Our target was the SCP domain-containing protein from Prostigmata.

Target sequence: MLVQLLLTTIVFQVLQQPIKGQDCLSTHNYLRALHGTPPLEYDEGLERFALKRAQYMASTDIFEHPKRLRYGENLYWRKGSVPTCQDAVMNWYNEISLYQYSWPRYSPKTGHFTQIVWRDTQKIGCAAAQSPRTERIYIACNYYPPGNVRGFFKQNVAYPSYGQSSK

Starting nanobody, numbered sequentially along the chain: EVQLVESGGGLVQAGGSLRLSCAASGFSISDYDMDWYRQAPGKQRVVVASIATDGDTDYSNSVKGRFTISRDNAKNTVYLQMNSLKPEDTAVYYCAAIRDIRGGLFEKYWGQGTQVTVSS

Structure prediction before any mutation:
Amino acid sequence: MLVQLLLTTIVFQVLQQPIKGQDCLSTHNYLRALHGTPPLEYDEGLERFALKRAQYMASTDIFEHPKRLRYGENLYWRKGSVPTCQDAVMNWYNEISLYQYSWPRYSPKTGHFTQIVWRDTQKIGCAAAQSPRTERIYIACNYYPPGNVRGFFKQNVAYPSYGQSSK
Amino acid sequence: EVQLVESGGGLVQAGGSLRLSCAASGFSISDYDMDWYRQAPGKQRVVVASIATDGDTDYSNSVKGRFTISRDNAKNTVYLQMNSLKPEDTAVYYCAAIRDIRGGLFEKYWGQGTQVTVSS
């Protein structure tokens, strides 16, 4: 009975994701609508990929993209409290304050923002995992077609509508 | 000069088949993930099939089970076999090549497109 209870608790902790994929989708689509950008569709295949990414980071505490990306990717981690997907997405989106619309290009300081609003991206999947060693919670979102394509920022990263209509 | 050239489009009756080809020149497709997109009149260009460098494939729900993407790296060519065609498959079909240049920055090339028209 005691061993069964411990195994059940461990399994629930390992299998339970701390974020909800629909929260990730709705937050992205709210922000994309501000930029006049078509909504994303949630993709279970991308979610499974994002879970492997989050689990790798949680097991190693190595916070980085893989050597080669097939999908667009945004990464986040937090310790001390359980993040929502909205927390991560808003952190990424706030890079908008650094984005130079007069010189649209890639920058590592704005790459999370530009991926969120990337017009040609159609699908998203997200997942999270917690490190048992550091207690960091890692979040990954993966995107297809990928954003941040060299030479295509102007047509894919629109101004937010509230920023353009202030006259 | 980098070029992608699609061919094999045309008019076909509903239920029929077409095979599209995309021939690359000026680069090797072996280093690129390859996509087929389509654009119906008045609509956004959307991806319908993809094939990774390792041959892994993915499809949109609208074409899954009917379309098959393949690559022949020796011929520097990508194919789209389209079976059980429907009028809603009518679009210009585009080939694209994409790769990760540097973690999170991508490079992409486009073809000119080929028209597919499916009559009822």

Every structure and every shift in binding that follows was predicted by computation, and none was checked by measurement.

## Round 1: Three CDR3 positions

When G103L, E107Y and K108Y were introduced, what we saw was far looser predicted binding. The binder's Glu107 had formed a salt bridge with target Arg150, which tyrosine cannot do, while Gly103 and Lys108 had only grazed the target. The variant could not be placed reliably, so its contacts offered no explanation. The starting design remained the template, our best design so far.

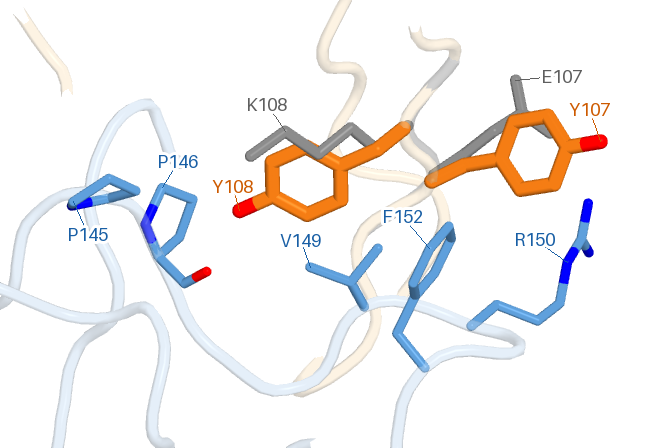
K108Y and E107Y, laid onto the earlier pose near target Val149, Arg150 and Phe152, with old side chains gray, new ones orange and target residues blue. In every panel, a dashed line is a polar contact in that particular model; the description keeps to bonds found in a majority of the models.

## Round 2: Acid to amide

After D100N, predicted affinity for the target improved. Like the aspartate before it, this CDR3 asparagine rested against target Leu69 and hydrogen-bonded to its backbone, so that contact apparently needed no charge. The binder's Gly104 also gained a backbone hydrogen bond to target Tyr106. D100N entered the template.

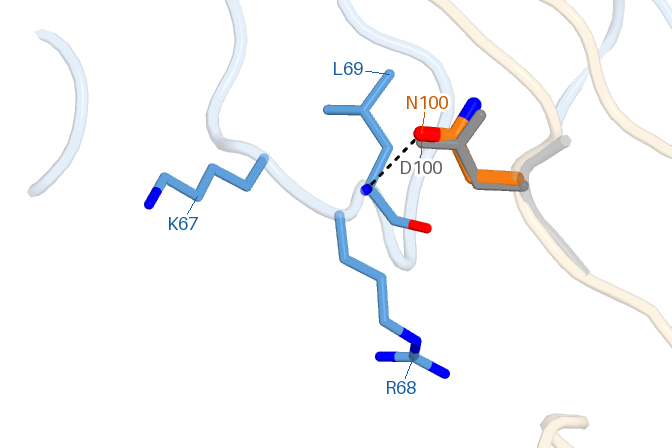
D100N beside target Lys67, Arg68 and Leu69.

## Round 3: Charges around target Arg70

Next to the template, the D33K and S50E variant was predicted to bind worse. In CDR2, Glu50 replaced serine's hydrogen bond to target Arg70 with a salt bridge. In CDR1, where aspartate had made little contact, Lys33 reached target Tyr144 but brought a positive charge near that same arginine. Repulsion may have outweighed the new bridge, though neither substitution was tested alone.

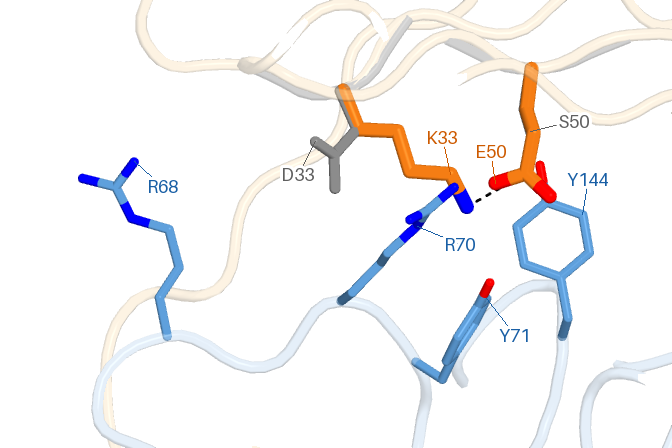
S50E and D33K near target Arg68, Arg70 and Tyr144.

## Round 4: One substitution per loop

Modelled binding after D33E, D56N and L105V was much weaker. The binder's Glu33 gained a salt bridge to target Arg70 and a hydrogen bond to Tyr144, but position 56 gave up its own bridge to Arg70. Binder Leu105 had touched both target Tyr106 and Arg150, whereas the shorter valine reached only the tyrosine. Either loss could have mattered.

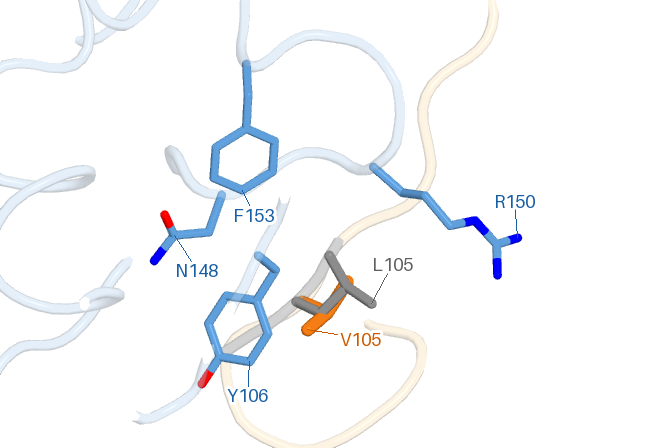
L105V with target Tyr106 and Arg150.

## Round 5: Bulk in CDR3

We examined binding for G104L with E107W, and the prediction was a large loss relative to the template. Binder Leu104 leaned on target His65 and Tyr106 but lacked glycine's backbone hydrogen bond to the latter. Trp107 lay against target Arg150, where glutamate had made a salt bridge. Added packing seemed a poor exchange for these polar contacts.

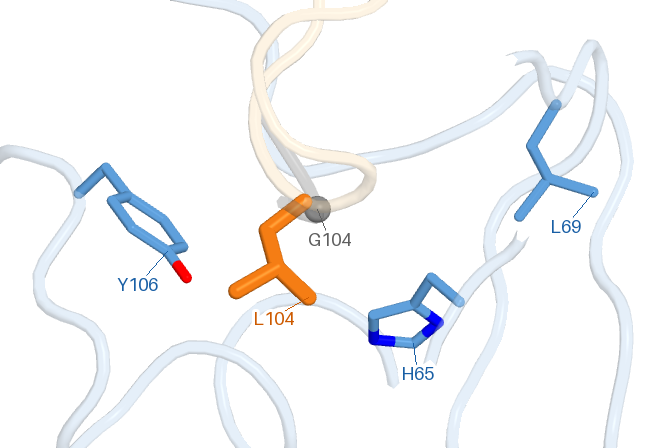
G104L among target His65, Leu69 and Tyr106.

## Round 6: Positions 33 and 52

The predicted effect of D33N and A52G on binding was favorable. Binder Asn33 settled against target Arg70, which aspartate had only brushed, while Gly52 largely gave up alanine's contact with it. Removing the methyl group may have let the arginine sit more comfortably, but we could not divide the credit. Both substitutions joined the template.

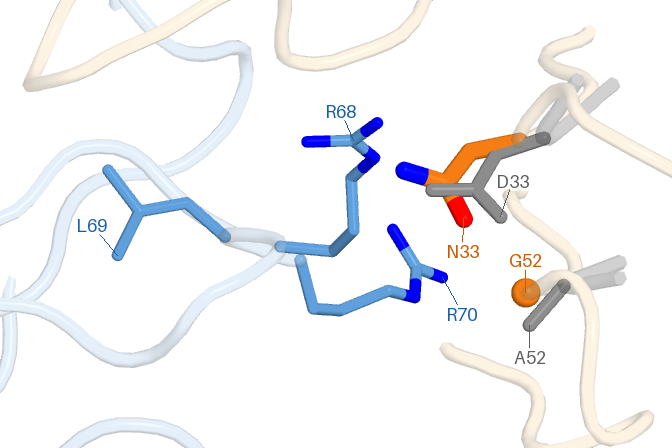
D33N and A52G beside target Arg68, Leu69 and Arg70.

## Round 7: A ring and two basic residues

With R99K, F106W and K108R introduced, we saw tighter predicted binding. Binder Trp106 kept phenylalanine's backbone hydrogen bonds with target Asn148 and Arg150 and its packing against Leu69, Tyr71, Pro146 and Val149, while trading Gly72 for Arg70. The larger ring plausibly spanned these two target loops better, although it was not tested alone.

Binder Arg108 touched target Val149 as lysine had, and position 99, previously without a steady contact, now put a positive charge near target Arg68. Binder Asn33 also gained a hydrogen bond to the Arg70 backbone. All three substitutions were carried forward.

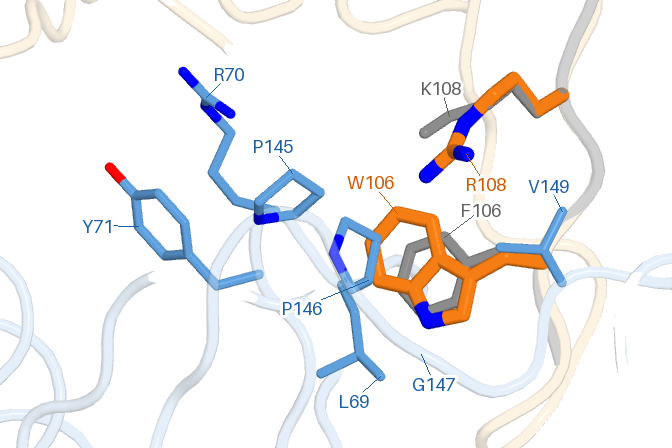
F106W and K108R with target Leu69, Arg70, Tyr71, Pro146 and Val149.

## Round 8: Positions 106 and 108

Compared with this new template, the W106Y and R108K variant was expected to bind worse. The binder's tyrosine hydrogen-bonded to the backbone of target Leu69 and Tyr71 but lost tryptophan's packing against Arg70 and Tyr71. Position 108 still touched target Val149, leaving the smaller ring as the likelier cause.

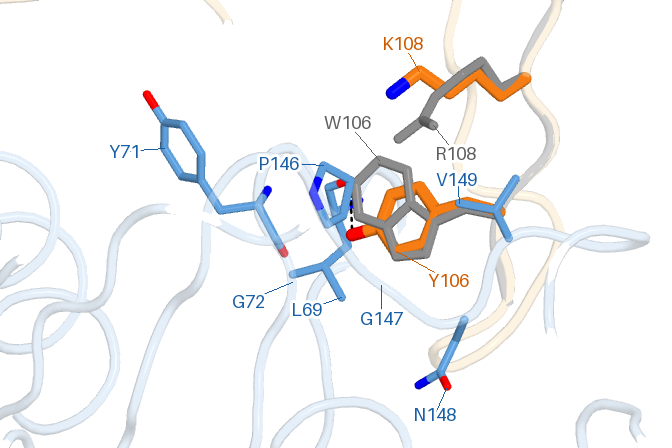
W106Y and R108K near target Leu69, Tyr71 and Val149.

## Round 9: A longer amide and a tyrosine

Computed binding after N100Q and W106Y was weaker. Binder Gln100 kept asparagine's hydrogen bond to the target Leu69 backbone and added others at Pro66 and Arg68. The new tyrosine again bonded to the target backbone, but tryptophan's packing against Leu69, Arg70 and Tyr71 disappeared, as did binder Asp58's salt bridge to Arg70. Extra hydrogen bonds apparently did not compensate.

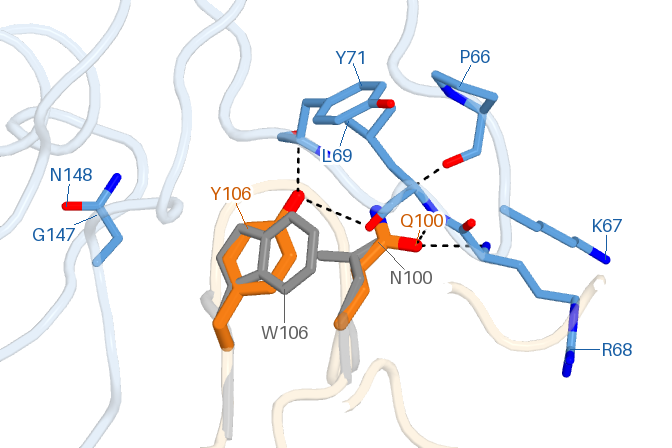
W106Y and N100Q with target Pro66, Arg68, Leu69 and Tyr71.

## Round 10: Trimming position 98

For I98V, we examined predicted binding and found it about level with the template. Valine rested on target Pro146 just as isoleucine had, suggesting that the extra carbon contributed little. The template kept its isoleucine.

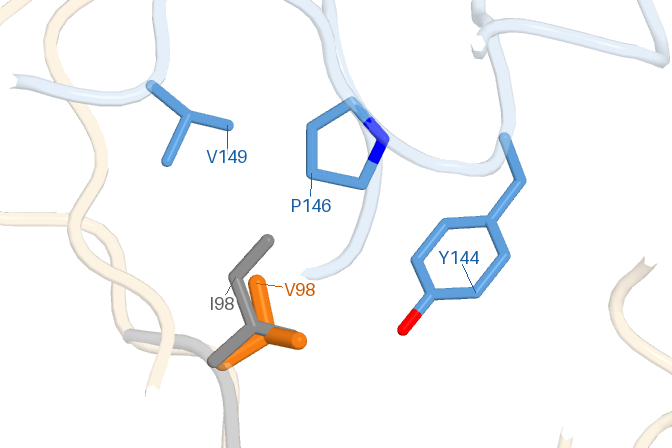
I98V near target Tyr144, Pro146 and Val149.

## Round 11: Leucine at position 100

The effect of N100L on modelled binding was detrimental. Leucine still lay against target Leu69, but its hydrocarbon side chain could not make asparagine's hydrogen bond to the backbone. Framework contacts from binder Val46 and Val47 to target Gln122 also went. This single substitution suggested that position 100 needed a polar group as well as the right size.

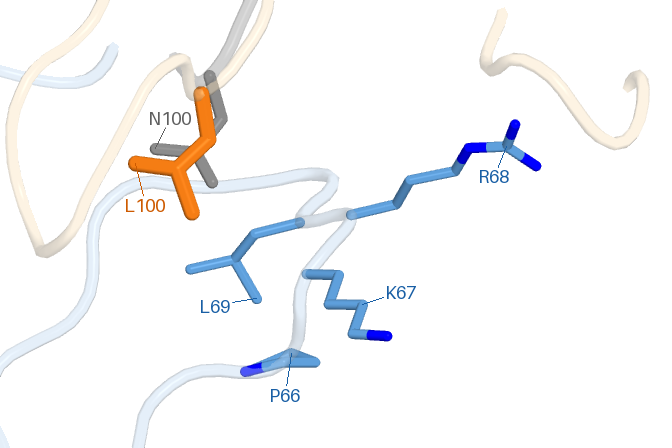
N100L beside target Pro66, Lys67, Arg68 and Leu69.

## Round 12: A ring at position 105

When L105F was introduced, what we saw was roughly steady predicted binding. Phenylalanine met target Tyr106 and Arg150, the same partners as leucine, so either large hydrophobic side chain seemed to serve. The template retained leucine.

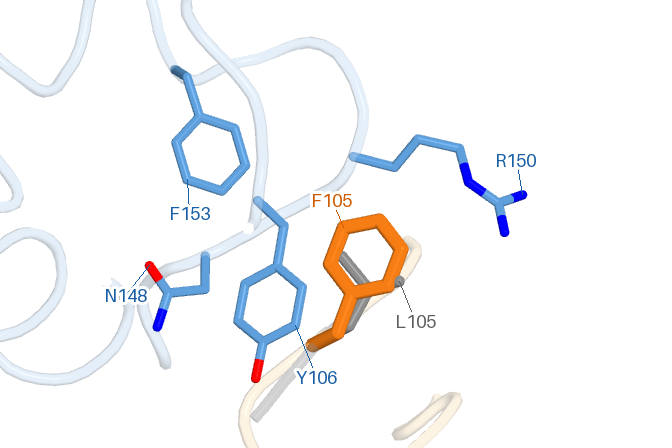
L105F with target Tyr106, Arg150 and Phe153.

## Round 13: A longer amide and a lysine

After N100Q and W106K, predicted affinity was sharply reduced. Binder Gln100 left target Leu69 and bonded to the backbone of Pro66 and Lys67. Lys106 preserved the backbone pairing with target Asn148 and Arg150 and hydrogen-bonded to Leu69 and Tyr71, but lacked tryptophan's packing along that loop. Neither position now packed against Leu69, which may explain the size of the drop.

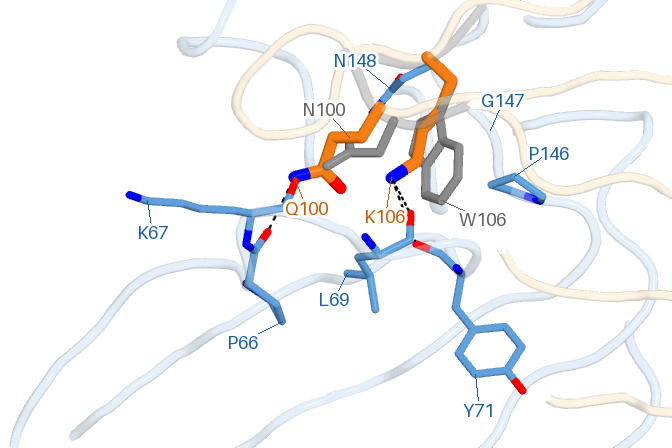
W106K and N100Q near target Pro66, Lys67, Leu69 and Tyr71.

## Round 14: Positions 104 and 106

Beside the template, the G104A and W106Y variant bound worse in the prediction. Binder Ala104 lost glycine's backbone hydrogen bond to the target's Tyr106 and made only glancing contacts. At the binder's own position 106, tyrosine again exchanged packing against target Arg70 and Tyr71 for hydrogen bonds. Three variants with W106Y had now fallen short, which implicated it without isolating it.

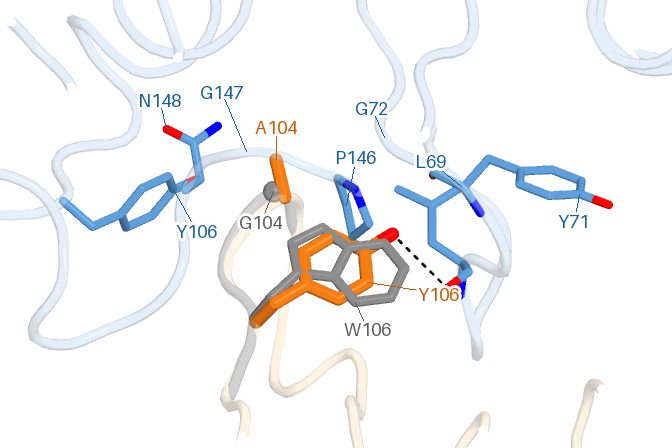
W106Y and G104A with target Leu69, Tyr71, Tyr106 and Pro146.

## Round 15: Two rings and an acid

Predicted binding after D58Y, I98W and N100D was weaker. Binder Asp58 had made a salt bridge to target Arg70 and a hydrogen bond to Tyr71, whereas tyrosine turned to Asp43 and Tyr144. Trp98 extended isoleucine's contact with target Pro146 to Pro145 and Val149, and Asp100 held target Leu69 as before. The missing bridge was a plausible cause, though not an isolated one.

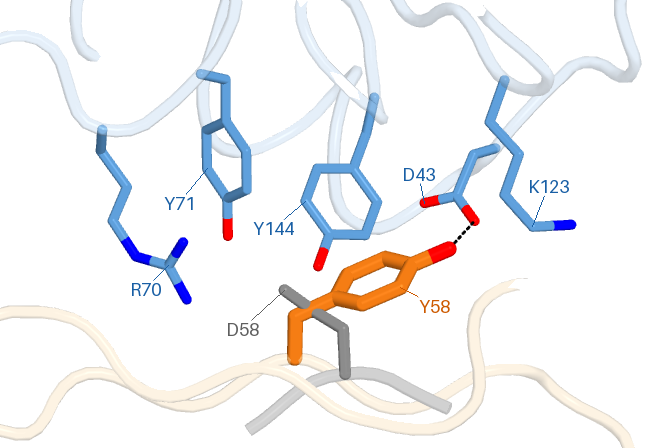
D58Y among target Asp43, Arg70, Tyr71 and Tyr144.

## Round 16: Positions 100 and 108

We examined binding for N100D with R108K, and the computed result was near parity with the template, which stayed unchanged. The two positions kept their respective contacts with target Leu69 and Val149, although binder Gly104 lost its hydrogen bond to target Tyr106. Asparagine's advantage in round 2 may therefore have depended on its neighbors, or been masked here by R108K.

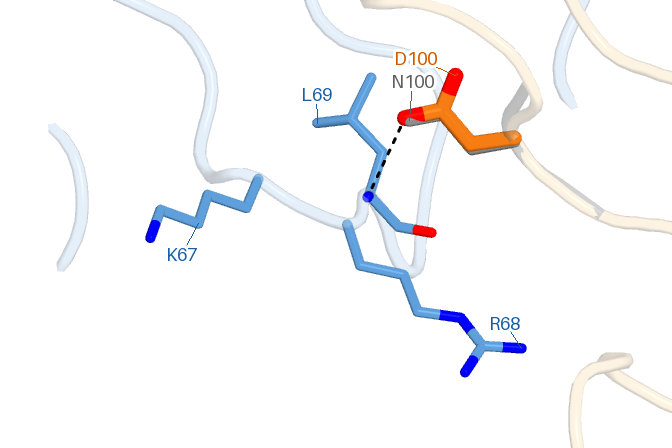
N100D beside target Lys67, Arg68 and Leu69.

## Round 17: Three starting residues revisited

The predicted effect of N33D, G52A and W106F was strongly detrimental. Binder Asp33 left target Arg70 for a salt bridge with Arg68, while Ala52 regained contact with Arg70. Phe106 lacked tryptophan's reach to target Arg70 and Tyr71, and binder Asp58 lost its bonds to both. A looser hold on those two residues probably contributed, consistent with rounds 6 and 7.

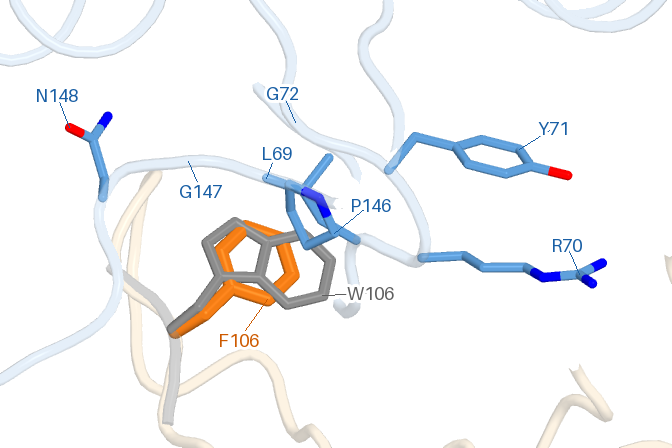
W106F with target Leu69, Arg70, Tyr71 and Gly72.

## Round 18: Positions 98 and 103

When I98R and G103N went in, we saw far looser predicted binding. Binder Arg98 kept isoleucine's contact with target Pro146 and reached Tyr144 and the Arg70 backbone, but placed its positive charge close to Arg70. Binder Asn33 lost its hydrogen bond to that residue. Since Asn103, like glycine, hardly met the target, repulsion at position 98 seemed the likelier explanation.

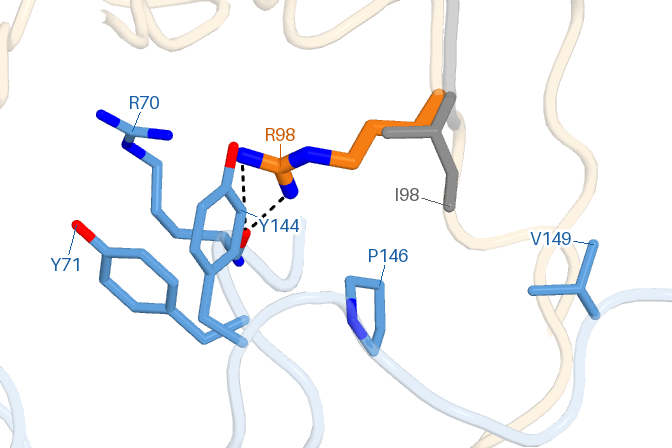
I98R near target Arg70, Tyr144 and Pro146.

## What the predictions favored

The best design was the template from round 7, carrying D33N, A52G, R99K, D100N, F106W and K108R. It was predicted to bind far better than the starting nanobody, with a confidently modelled interface.

Final sequence: EVQLVESGGGLVQAGGSLRLSCAASGFSISDYNMDWYRQAPGKQRVVVASIGTDGDTDYSNSVKGRFTISRDNAKNTVYLQMNSLKPEDTAVYYCAAIKNIRGGLWERYWGQGTQVTVSS

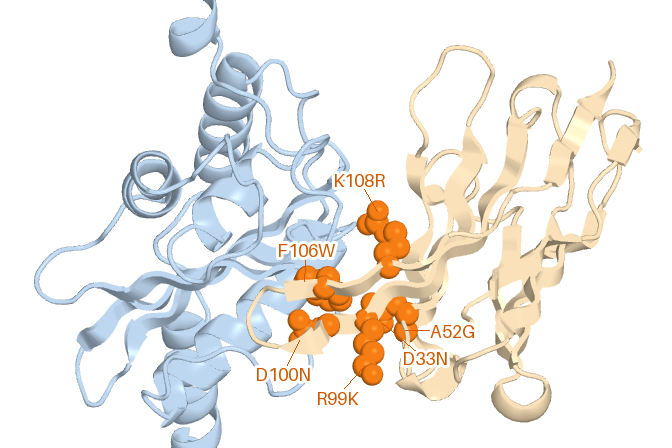
The whole final complex, with the target pale blue, the binder pale orange and side chains that differ from the start as orange spheres.

So what did this target want? In CDR3, the predictions favored designs with tryptophan at 106, spanning the target's Leu69 to Tyr71 loop and its Pro146 to Arg150 loop. They favored a short hydrogen-bonding side chain at 100, and accepted isoleucine or valine at 98 and leucine or phenylalanine at 105. The best design also kept Gly104 beside target Tyr106 and Glu107 paired with target Arg150, although neither binder position was varied alone.

Around target Arg70, the favored binder arrangement was a neutral Asn33, small residues at 50 and 52, and aspartates at 56 and 58. Binder Asp35, Tyr37, Val46 and Val47 covered target Tyr144, Pro145 and Gln122, but their preferences went untested.

The predictions argued against leucine at 100 and, from combined substitutions only, against positive charges at 33 or 98, smaller side chains at 106, and giving up the acids that paired with the target's arginines. Additional hydrogen bonds did not rescue predicted binding when they came at the cost of that aromatic packing or those salt bridges.